# Reading a nanobody interface with a DUF2750 domain-containing protein

The target, a DUF2750 domain-containing protein from Streptomyces: MGEAEAARAYGRYPELLPEFVRDARGEDGRQVVVLRWEESQELARLSLSRFPAWNSVSLDWSAVPPVESVEWDDGAGFAAVLRRYGAGADAVVVFWGDLSVPTVVMPVDVAVRRAAELWDVGPEFWTYPLDGDVLVEARWGSPVVVGRIPSDPAQAPAPVP

The starting nanobody: QVQLQESGGGLVQAGGSLRLSCTTSGFTSSKLVMSWFRQAPGEEREFVGAIFVIVGRTDYADSVEGRFTISRDNAKNTFYLQMNSLKTEDTAVYYCARPRELRFGSRSEADYGVWGQGTQVTVSS

The predicted pose of the binder on its target:
């Protein structure tokens, strides 16, 4: 998919965001900023896009070994990871595997409190604690993975034997 | 602890321009929303505009839209309010402010918890 087509597809189904986000007048929802395509891309360039990937939803952890892997338990493991790696950050960016769900920014404590609801959006998503040096991957059926953001742009994945 | 300091106020004739500065200090610079408010004598503080710092998204009060511009210089930890086509109604003390929690789109002063000391702008006819 080309960049112009990706931009057109981006954020087309904001109704897939968690209910607490869609409730913009609620205590937590009013603290969430929904990003435009260009804004999401700017933040991804500082984080998610620096990781080698097999495809648009699968990072290559063999190329960038994780700092930590944590058992996912209905959001509890993800919440624990955000608490540790999000300490000192004002907010986290949430990138969804489904491009049609727009990227959001929310305070760390909101993401921690709502971790299970973030999980229900789709089978994978990534969080970036702002101004930090890690990316957190959440994926159904897998441990929560923490990776240190590479200094250089992503490289092609290694061939599979 | 974050501290805010405004500067650049002064006397200017109607139709003129002025640029205010807001310098932030403290060990962290990851403040996501910065706003400008103003207060004329005998009135409550009024929202002027805000910037969502990381991506540069801005919001302006209707009374200043098209005339005022907020920008940032990350290298100097400085935010600017560029004021063009000034009117006598723009006479006020101008404040920069930070919300208590992450929030973009709030125009209510009650949602802001860190304020500068203010800088006077006087627009003469």
């Amino acid at each position: 998919m080309g960049e112009a087509e990706a931009a057109r597809a981006y954020g087309r189904y904001p109704e897939l965001l968690p209910e607490f986000v869609r409730d913009a007048r609620g205590e937590d929802g009013r603290q969430v900023v929904v990003l435009r395509w260009e804004e999401s891309q700017e933040l991804a360039r500082l984080s998610l896009s620096r990781f080698p990937a097999w495809n648009s939803v699968s990072l290559d952890w063999s190329a960038v070994p994780p700092v930590e892997s944590v058992e996912w338990d209905d959001g509890a493991g993800f919440a624990a990871v955000l608490r540790r790696y999000g300490a000192g950050a004002d907010a986290v960016v949430v990138f969804w595997g489904d491009l049609s769900v727009p990227t959001v920014v929310m305070p760390v404590d909101v993401a921690v409190r709502r971790a299970a609801e973030l999980w229900d959006v789709g089978p994978e998503f990534w969080t970036y604690p702002l101004d930090g040096d890690v990316l957190v991957e959440a994926r159904w059926g897998s441990p929560v993975v923490v990776g240190r953001i590479p200094s250089d742009p992503a490289q092609a994945p290694a061939p599979v034997p | 602890q974050v501290q805010l300091q405004e500067s650049g106020g002064g006397l200017v004739q109607a139709g003129g321009s002025l640029r205010l500065s807001c310098t932030t200090s403290g060990f962290t610079s990851s403040k996501l929303v910065m706003s400008w408010f103003r207060q004329a004598p005998g009135e409550e503080r009024e929202f002027v505009g805000a910037i969502f710092v990381i991506v540069g998204r801005t919001d302006y009060a209707d009374s200043v839209e098209g005339r005022f511009t907020i920008s940032r210089d990350n290298a100097k930890n400085t935010f600017y309010l560029q004021m063009n086509s000034l009117k006598t109604e723009d006479t006020a003390v101008y404040y920069c402010a930070r919300p208590r929690e992450l929030r973009f789109g709030s125009r209510s002063e009650a949602d802001y918890g860190v304020w500068g000391q203010g800088t006077q702008v006087t627009v003469s006819s």

Every structure and effect described here is computed rather than measured. Numbering runs sequentially along each chain, not by an antibody scheme.

The site is a hydrophobic surface bordered by charges. The binder's CDR1 lies against target Asp90 and Leu130, its CDR2 spans target Val33, Glu39 and Leu43, and its CDR3 covers target Val105 to Pro107 and reaches target Arg30 and Gln31. Each design makes substitutions in the incumbent, the best binder so far, and is compared with it.

## CDR3 and the neighbouring hydrophobic contacts

The first design changes Lys31 to Ala, Arg103 to Asn and Phe104 to Leu. Binder Lys31 and Phe104 graze target Asp90 and Val33 respectively, while Arg103 rests against target Arg30. What these substitutions do to predicted binding is weaken it greatly. No reliable pose emerges, and the loss cannot be assigned to any one change.

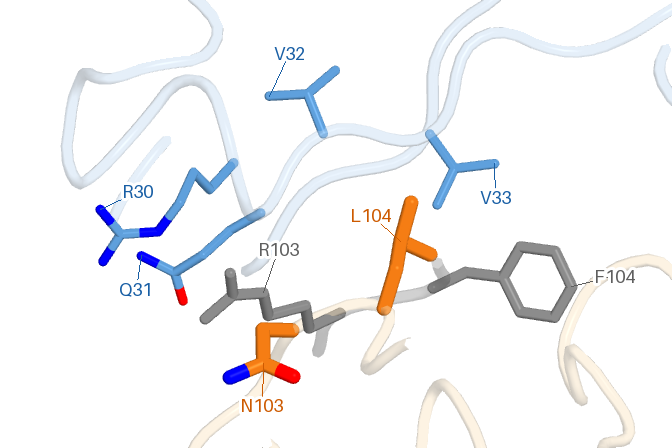
Phe104 to Leu and Arg103 to Asn near target Arg30 and Val33, with old side chains gray, new ones orange and target residues blue. Dashes in these pictures mark polar contacts in a single prediction; only those that persist from model to model count as bonds in the text.

Next comes Leu102 to Tyr, where the leucine lies on target Val105, Met106 and Pro107. Modelled binding drops sharply. The binder has no dependable placement, perhaps because tyrosine is too long or too polar for this patch.

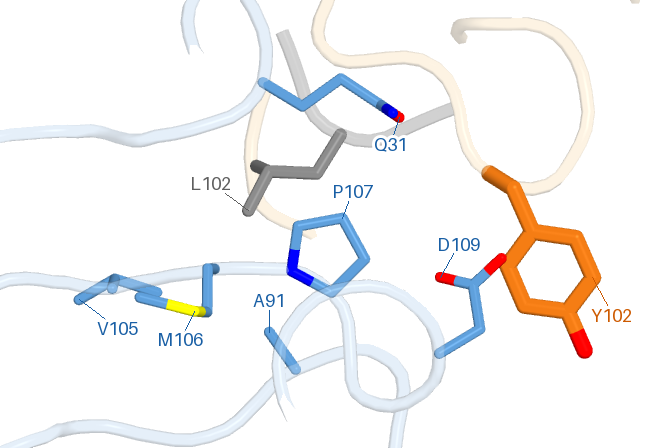
Leu102 to Tyr, laid onto the earlier pose, near target Val105, Met106 and Pro107.

Lys31 to Asn, Leu32 to Arg and Phe52 to Tyr come together. Binder Lys31 skims target Asp90, Leu32 touches target Asp90 and Leu130, and Phe52 covers target Val33 and Val105. This variant is predicted to lose much of its affinity. Its pose is uncertain, and adding polarity at hydrophobic contacts is a plausible cause.

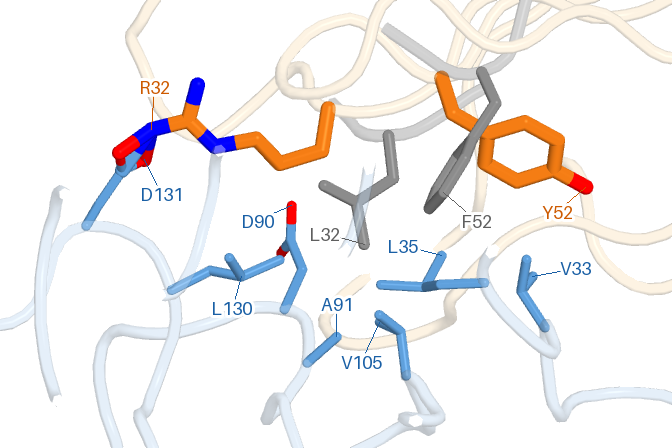
Leu32 to Arg and Phe52 to Tyr near target Val33, Asp90, Val105 and Leu130.

Val55 to Leu alters a CDR2 residue seated against target Glu39 and Leu43. The mutant is expected to bind far less avidly than the incumbent, and it finds no convincing pose. Leucine branches farther from the backbone than valine, so shape may be the problem.

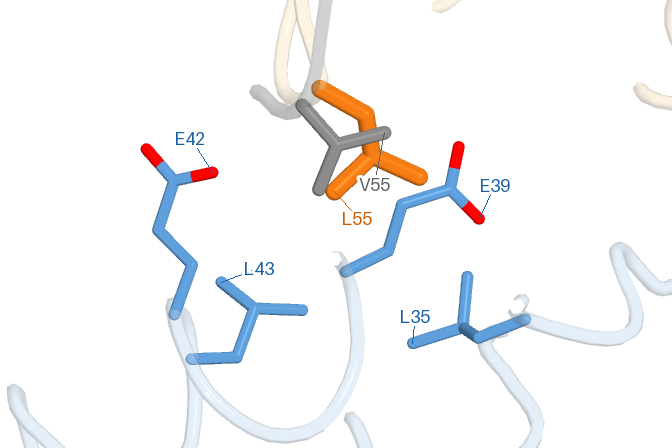
Val55 to Leu near target Leu35, Glu39 and Leu43.

Leu102 to Phe replaces the leucine on target Val105, Met106 and Pro107 with an aromatic residue. What this does to predicted binding is strengthen it, and the design becomes the incumbent. The ring meets target Gln31, Val33 and Pro107, probably covering the surface more fully. Tyrosine differs only by a hydroxyl, which suggests that this group caused the earlier loss.

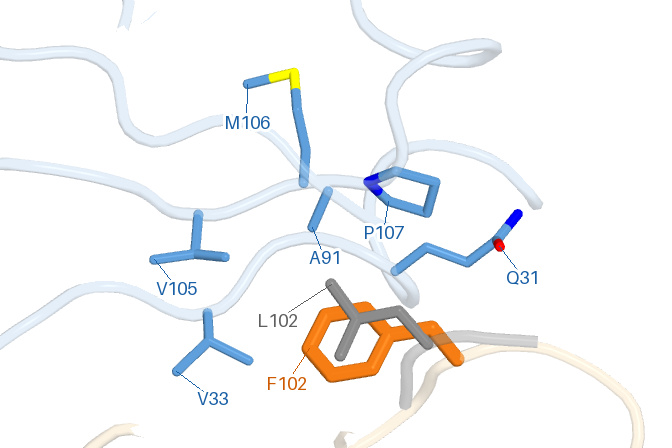
Leu102 to Phe near target Gln31, Val33 and Pro107.

The next design combines Phe52 to Ile, Glu101 to Thr and Phe102 to Met. Binder Phe52 touches target Val33 and Val105, Glu101 now only brushes target Gln31, and Phe102 sits as just described. Computed binding drops steeply. No trustworthy pose remains, possibly because flat rings cover the area around target Val33 better than aliphatic chains do.

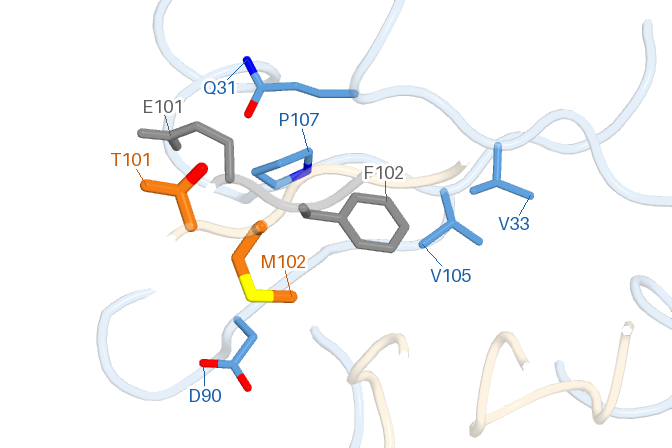
Phe102 to Met and Glu101 to Thr near target Gln31, Val33 and Pro107.

## The charged borders

Arg57 to Lys is paired with Arg103 to Gln. Binder Arg57 hydrogen-bonds to the backbone of target Val34 and forms a salt bridge with target Glu39, close to the like charge of target Arg36. Binder Arg103 adjoins target Arg30. The variant is predicted to lose a great deal of affinity, and its placement is unresolved. Lysine may be unable to serve both of Arg57's partners at once, though either substitution could be responsible.

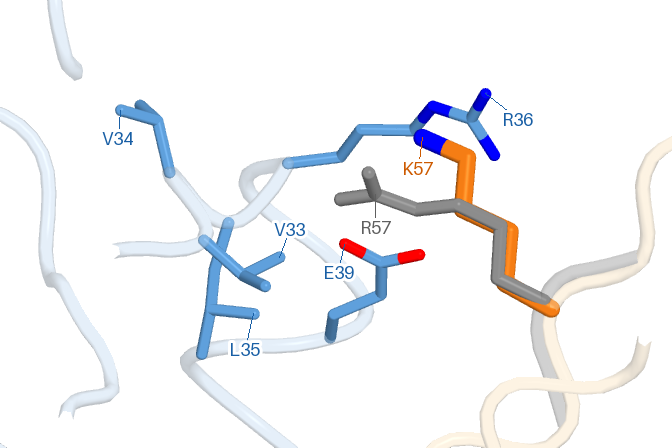
Arg57 to Lys, laid onto the earlier pose, near target Val34, Arg36 and Glu39.

Arg103 to Glu, alone, reverses the charge lying against target Arg30. The mutant is expected to bind much less avidly than the incumbent. It has no settled pose, and the contacts do not explain why: simple charge pairing would have favored glutamate.

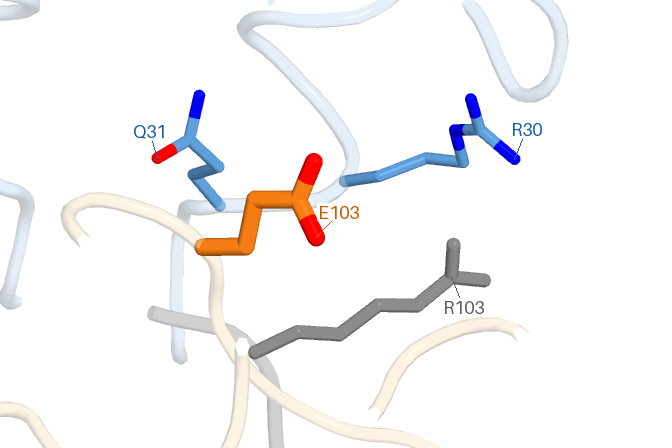
Arg103 to Glu, laid onto the earlier pose, beside target Arg30 and Gln31.

Glu101 to Arg and Arg103 to His change the residues beside target Gln31 and Arg30 respectively. Their effect on predicted binding is to strengthen it, and both are carried forward. Arg101 hydrogen-bonds to target Gln31 and forms a salt bridge with target Asp109, despite nearby target Arg113, while His103 leans on target Gln31. Elsewhere, binder Leu32 settles against target Leu130, Ile54 reaches target Leu46, and Phe102 trades target Gln31 for Ala91. The salt bridge and reduced repulsion from target Arg30 may both help, but neither is isolated.

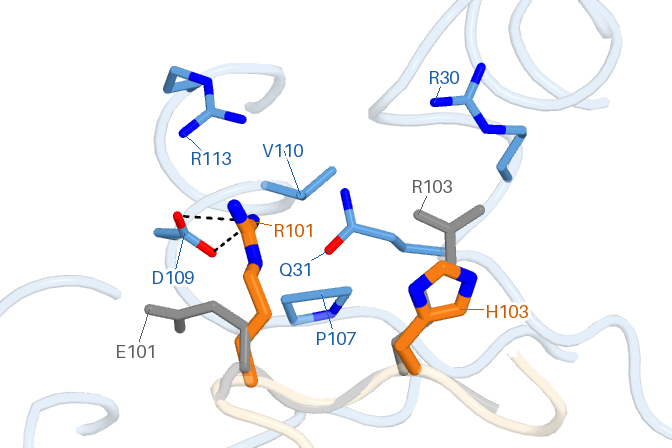
Glu101 to Arg and Arg103 to His, with the old binder laid onto the new pose, near target Arg30, Gln31 and Asp109.

Ser30 to Lys, Ile54 to Phe and Phe104 to Ser involve all three loops. Binder Ser30 hydrogen-bonds to target Asp131, Ile54 meets target Leu43 and Leu46, and Phe104 grazes target Val33. Modelled binding falls heavily, leaving no clear pose. Crowding at position 54 or loss of the hydrogen bond could contribute.

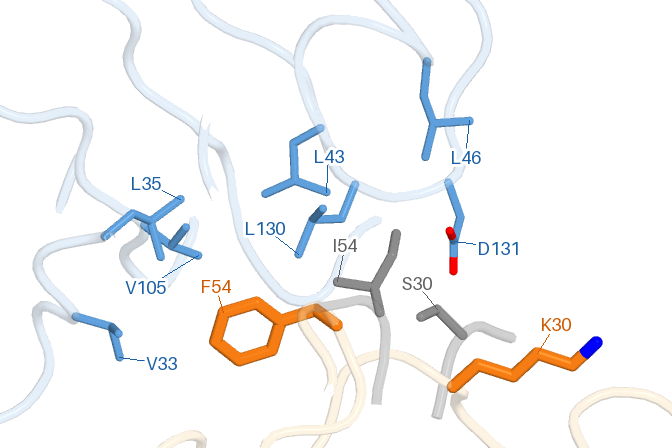
Ile54 to Phe and Ser30 to Lys near target Leu43, Leu46 and Asp131.

Leu32 to Lys, Arg57 to Asn and Phe102 to Glu follow. Binder Leu32 touches target Asp90, Ala91 and Leu130, Arg57 links target Val34 and Glu39, and Phe102 covers target Val33, Ala91 and Val105 to Pro107. The variant is predicted to suffer a large loss of affinity and cannot be placed reliably. A carboxylate on that nonpolar patch is probably costly, as may be the shorter, neutral residue at 57.

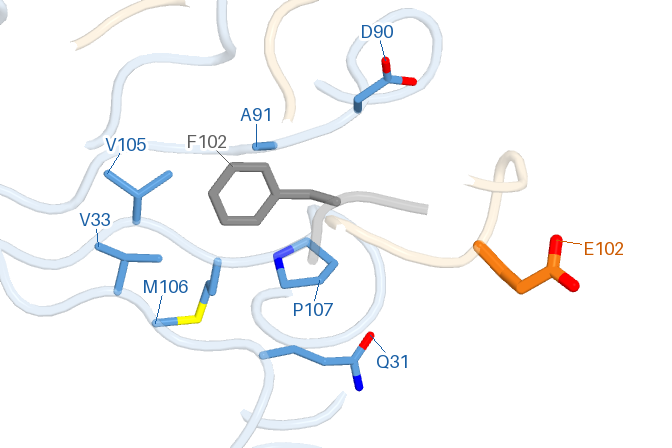
Phe102 to Glu, laid onto the earlier pose, near target Val33, Ala91 and Pro107.

Another design joins Leu32 to Lys with Ser30 to Thr and Phe52 to Met. Binder Leu32 sits as before, Ser30 bonds to target Asp131, and Phe52 lies on target Val33 and Val105. The mutant is expected to bind less avidly than the incumbent. Lys32 forms salt bridges with target Asp90 and Asp131 but leaves target Ala91 and Leu130. Thr30 makes no lasting contact, and Met52 keeps only target Val33. The new ion pairs apparently do not repay the lost packing and hydrogen bond.

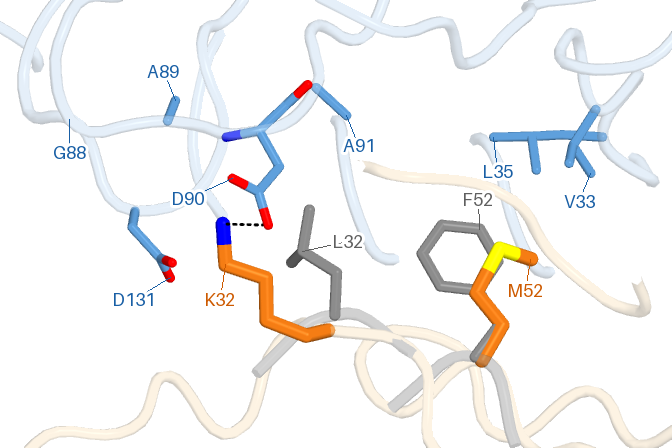
Leu32 to Lys and Phe52 to Met near target Val33, Asp90 and Asp131.

Arg57 to Ser, Arg101 to Glu and His103 to Glu make the binder more acidic. Its Arg57 engages target Val34 and Glu39, Arg101 engages target Gln31 and Asp109, and His103 touches target Gln31. What the set does to predicted binding is weaken it severely. No credible pose appears, plausibly because neither salt bridge can form and Glu101 would face target Asp109.

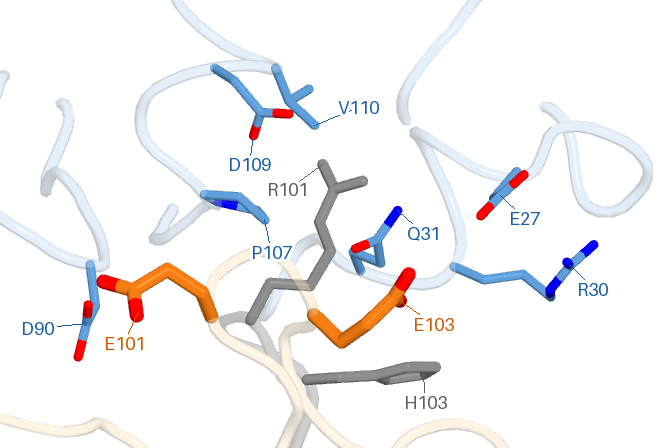
Arg101 to Glu and His103 to Glu, laid onto the earlier pose, near target Arg30, Gln31 and Asp109.

## The helix beside CDR2 and the strands under CDR3

Ser29 to Gly, Val55 to Ile and Ser108 to Asp arrive together. Neither serine touches the target consistently, whereas binder Val55 meets target Glu39 and Leu43. Modelled binding rises, and all three substitutions pass into the incumbent. Ile55 keeps valine's partners, and Gly29 and Asp108 make no steady contact. Binder Arg101 gains target Pro107, and Phe102 gains target Asp90. Unlike leucine, isoleucine adds bulk while keeping valine's β-branch, which may suit this spot, but the credit cannot be divided.

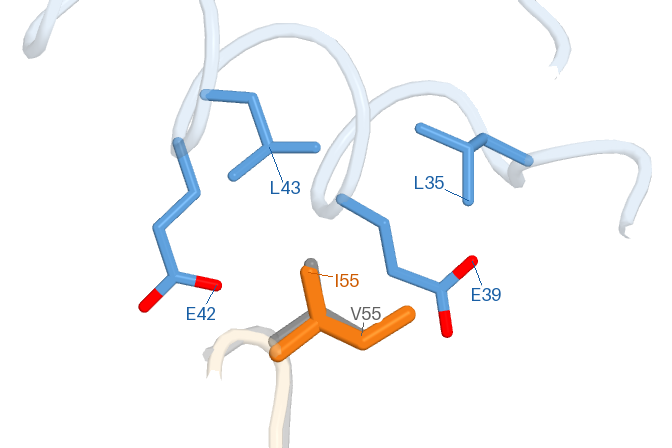
Val55 to Ile near target Leu35, Glu39 and Leu43.

Gly29 to Phe accompanies Arg57 to Ser. The glycine has no regular partner, while the arginine holds target Val34 and Glu39. This variant is predicted to lose affinity sharply, and its pose is indeterminate. Serine is probably too short to replace the arginine's interactions, although the new ring could also disturb CDR1.

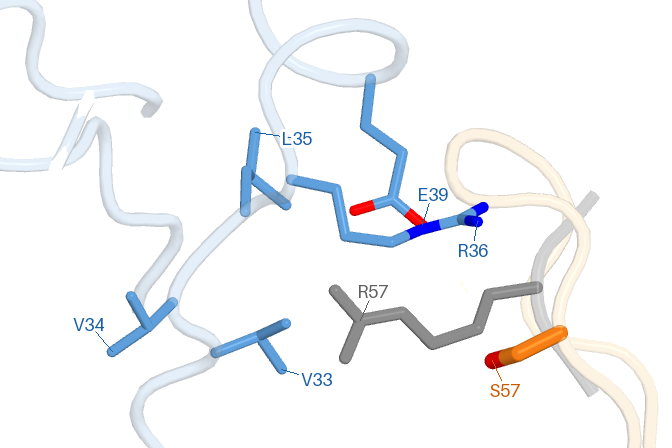
Arg57 to Ser near target Val34, Arg36 and Glu39.

Ile55 to Glu is combined with Phe102 to Tyr. The isoleucine rests on target Glu39 and Leu43, and the phenylalanine on target Val33, Asp90, Ala91 and Val105 to Pro107. The mutant is expected to bind far less avidly than the incumbent, with no secure pose. Glu55 may repel target Glu39, and tyrosine at 102 has already fared badly alone.

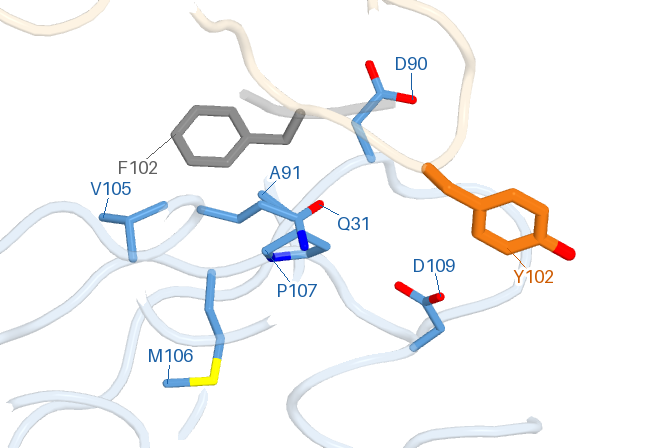
Phe102 to Tyr, laid onto the earlier pose, near target Asp90, Ala91 and Pro107.

Ile55 to Val and Phe102 to Leu restore the starting residues at those same contacts. Their effect on predicted binding is to weaken it greatly. Val55 still meets target Glu39 and Leu43, but Leu102 retains only target Val33 and Pro107. Binder Ile54 shifts from target Leu43 to Val105 and Leu130, His103 loses a hydrogen bond to the backbone of target Arg30, and Phe104 leaves target Val33. Together with the earlier single substitution at 102, this suggests that the ring helps seat CDR3.

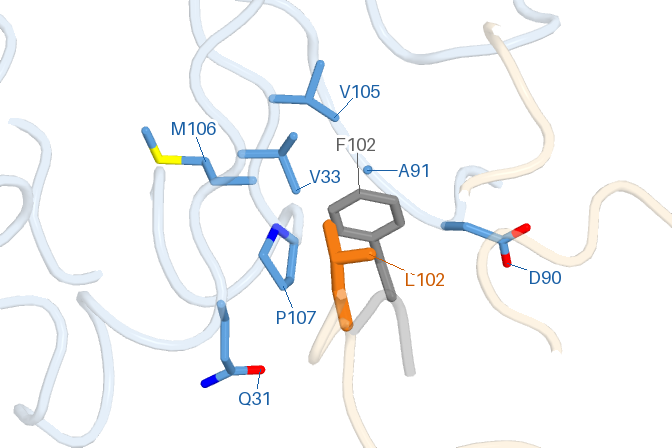
Phe102 to Leu near target Val33, Ala91 and Pro107.

Ile54 to Val trims the residue touching target Leu43, while Phe102 to His changes the ring lying among target Val33, Ala91 and Pro107. Computed binding drops a long way, and no firm pose results. The smaller, more polar ring probably suits this patch poorly, though valine may share the blame.

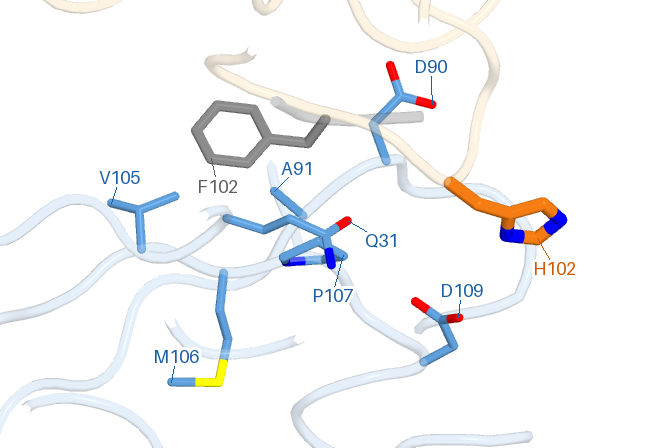
Phe102 to His, laid onto the earlier pose, near target Ala91, Val105 and Pro107.

## The whole interface

The best design overall carries Ser29 to Gly, Val55 to Ile, Glu101 to Arg, Leu102 to Phe, Arg103 to His and Ser108 to Asp. It is predicted to bind far better than the starting nanobody, and its interface is modelled with confidence.

Its sequence: QVQLQESGGGLVQAGGSLRLSCTTSGFTGSKLVMSWFRQAPGEEREFVGAIFVIIGRTDYADSVEGRFTISRDNAKNTFYLQMNSLKTEDTAVYYCARPRRFHFGSRDEADYGVWGQGTQVTVSS

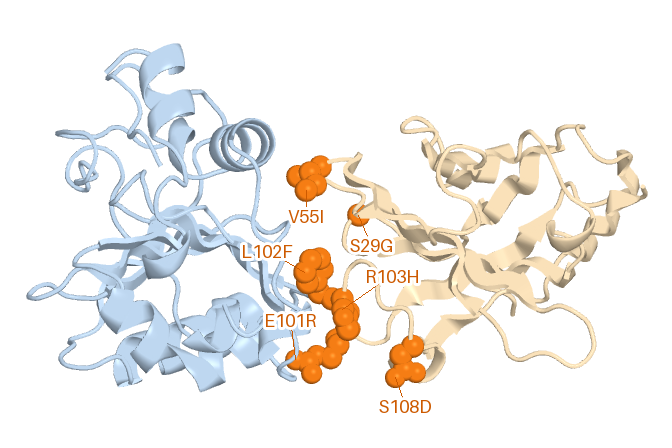
The final complex, with the target pale blue, the binder pale orange and side chains that differ from the start as orange spheres.

The predictions favor a hydrophobic center built on binder Phe102, the only gain traced to a single substitution. Around it they favor binder Leu32 on target Leu130, Phe52 on target Val33 and Val105, and β-branched isoleucines at 54 and 55 against target Leu43. At the borders they favor long, positive side chains, with binder Arg57 reaching target Val34 and Glu39, and Arg101 reaching target Gln31 and Asp109, accompanied by His103 beside target Arg30. Most of these preferences rest on combined substitutions and are correspondingly less certain.

The clearest things to avoid, each predicted to be very costly alone, are tyrosine at binder position 102, leucine at 55 and glutamate at 103. Designs that replace Arg57 or put charges on the hydrophobic contacts also fare poorly in the predictions, even when new salt bridges form.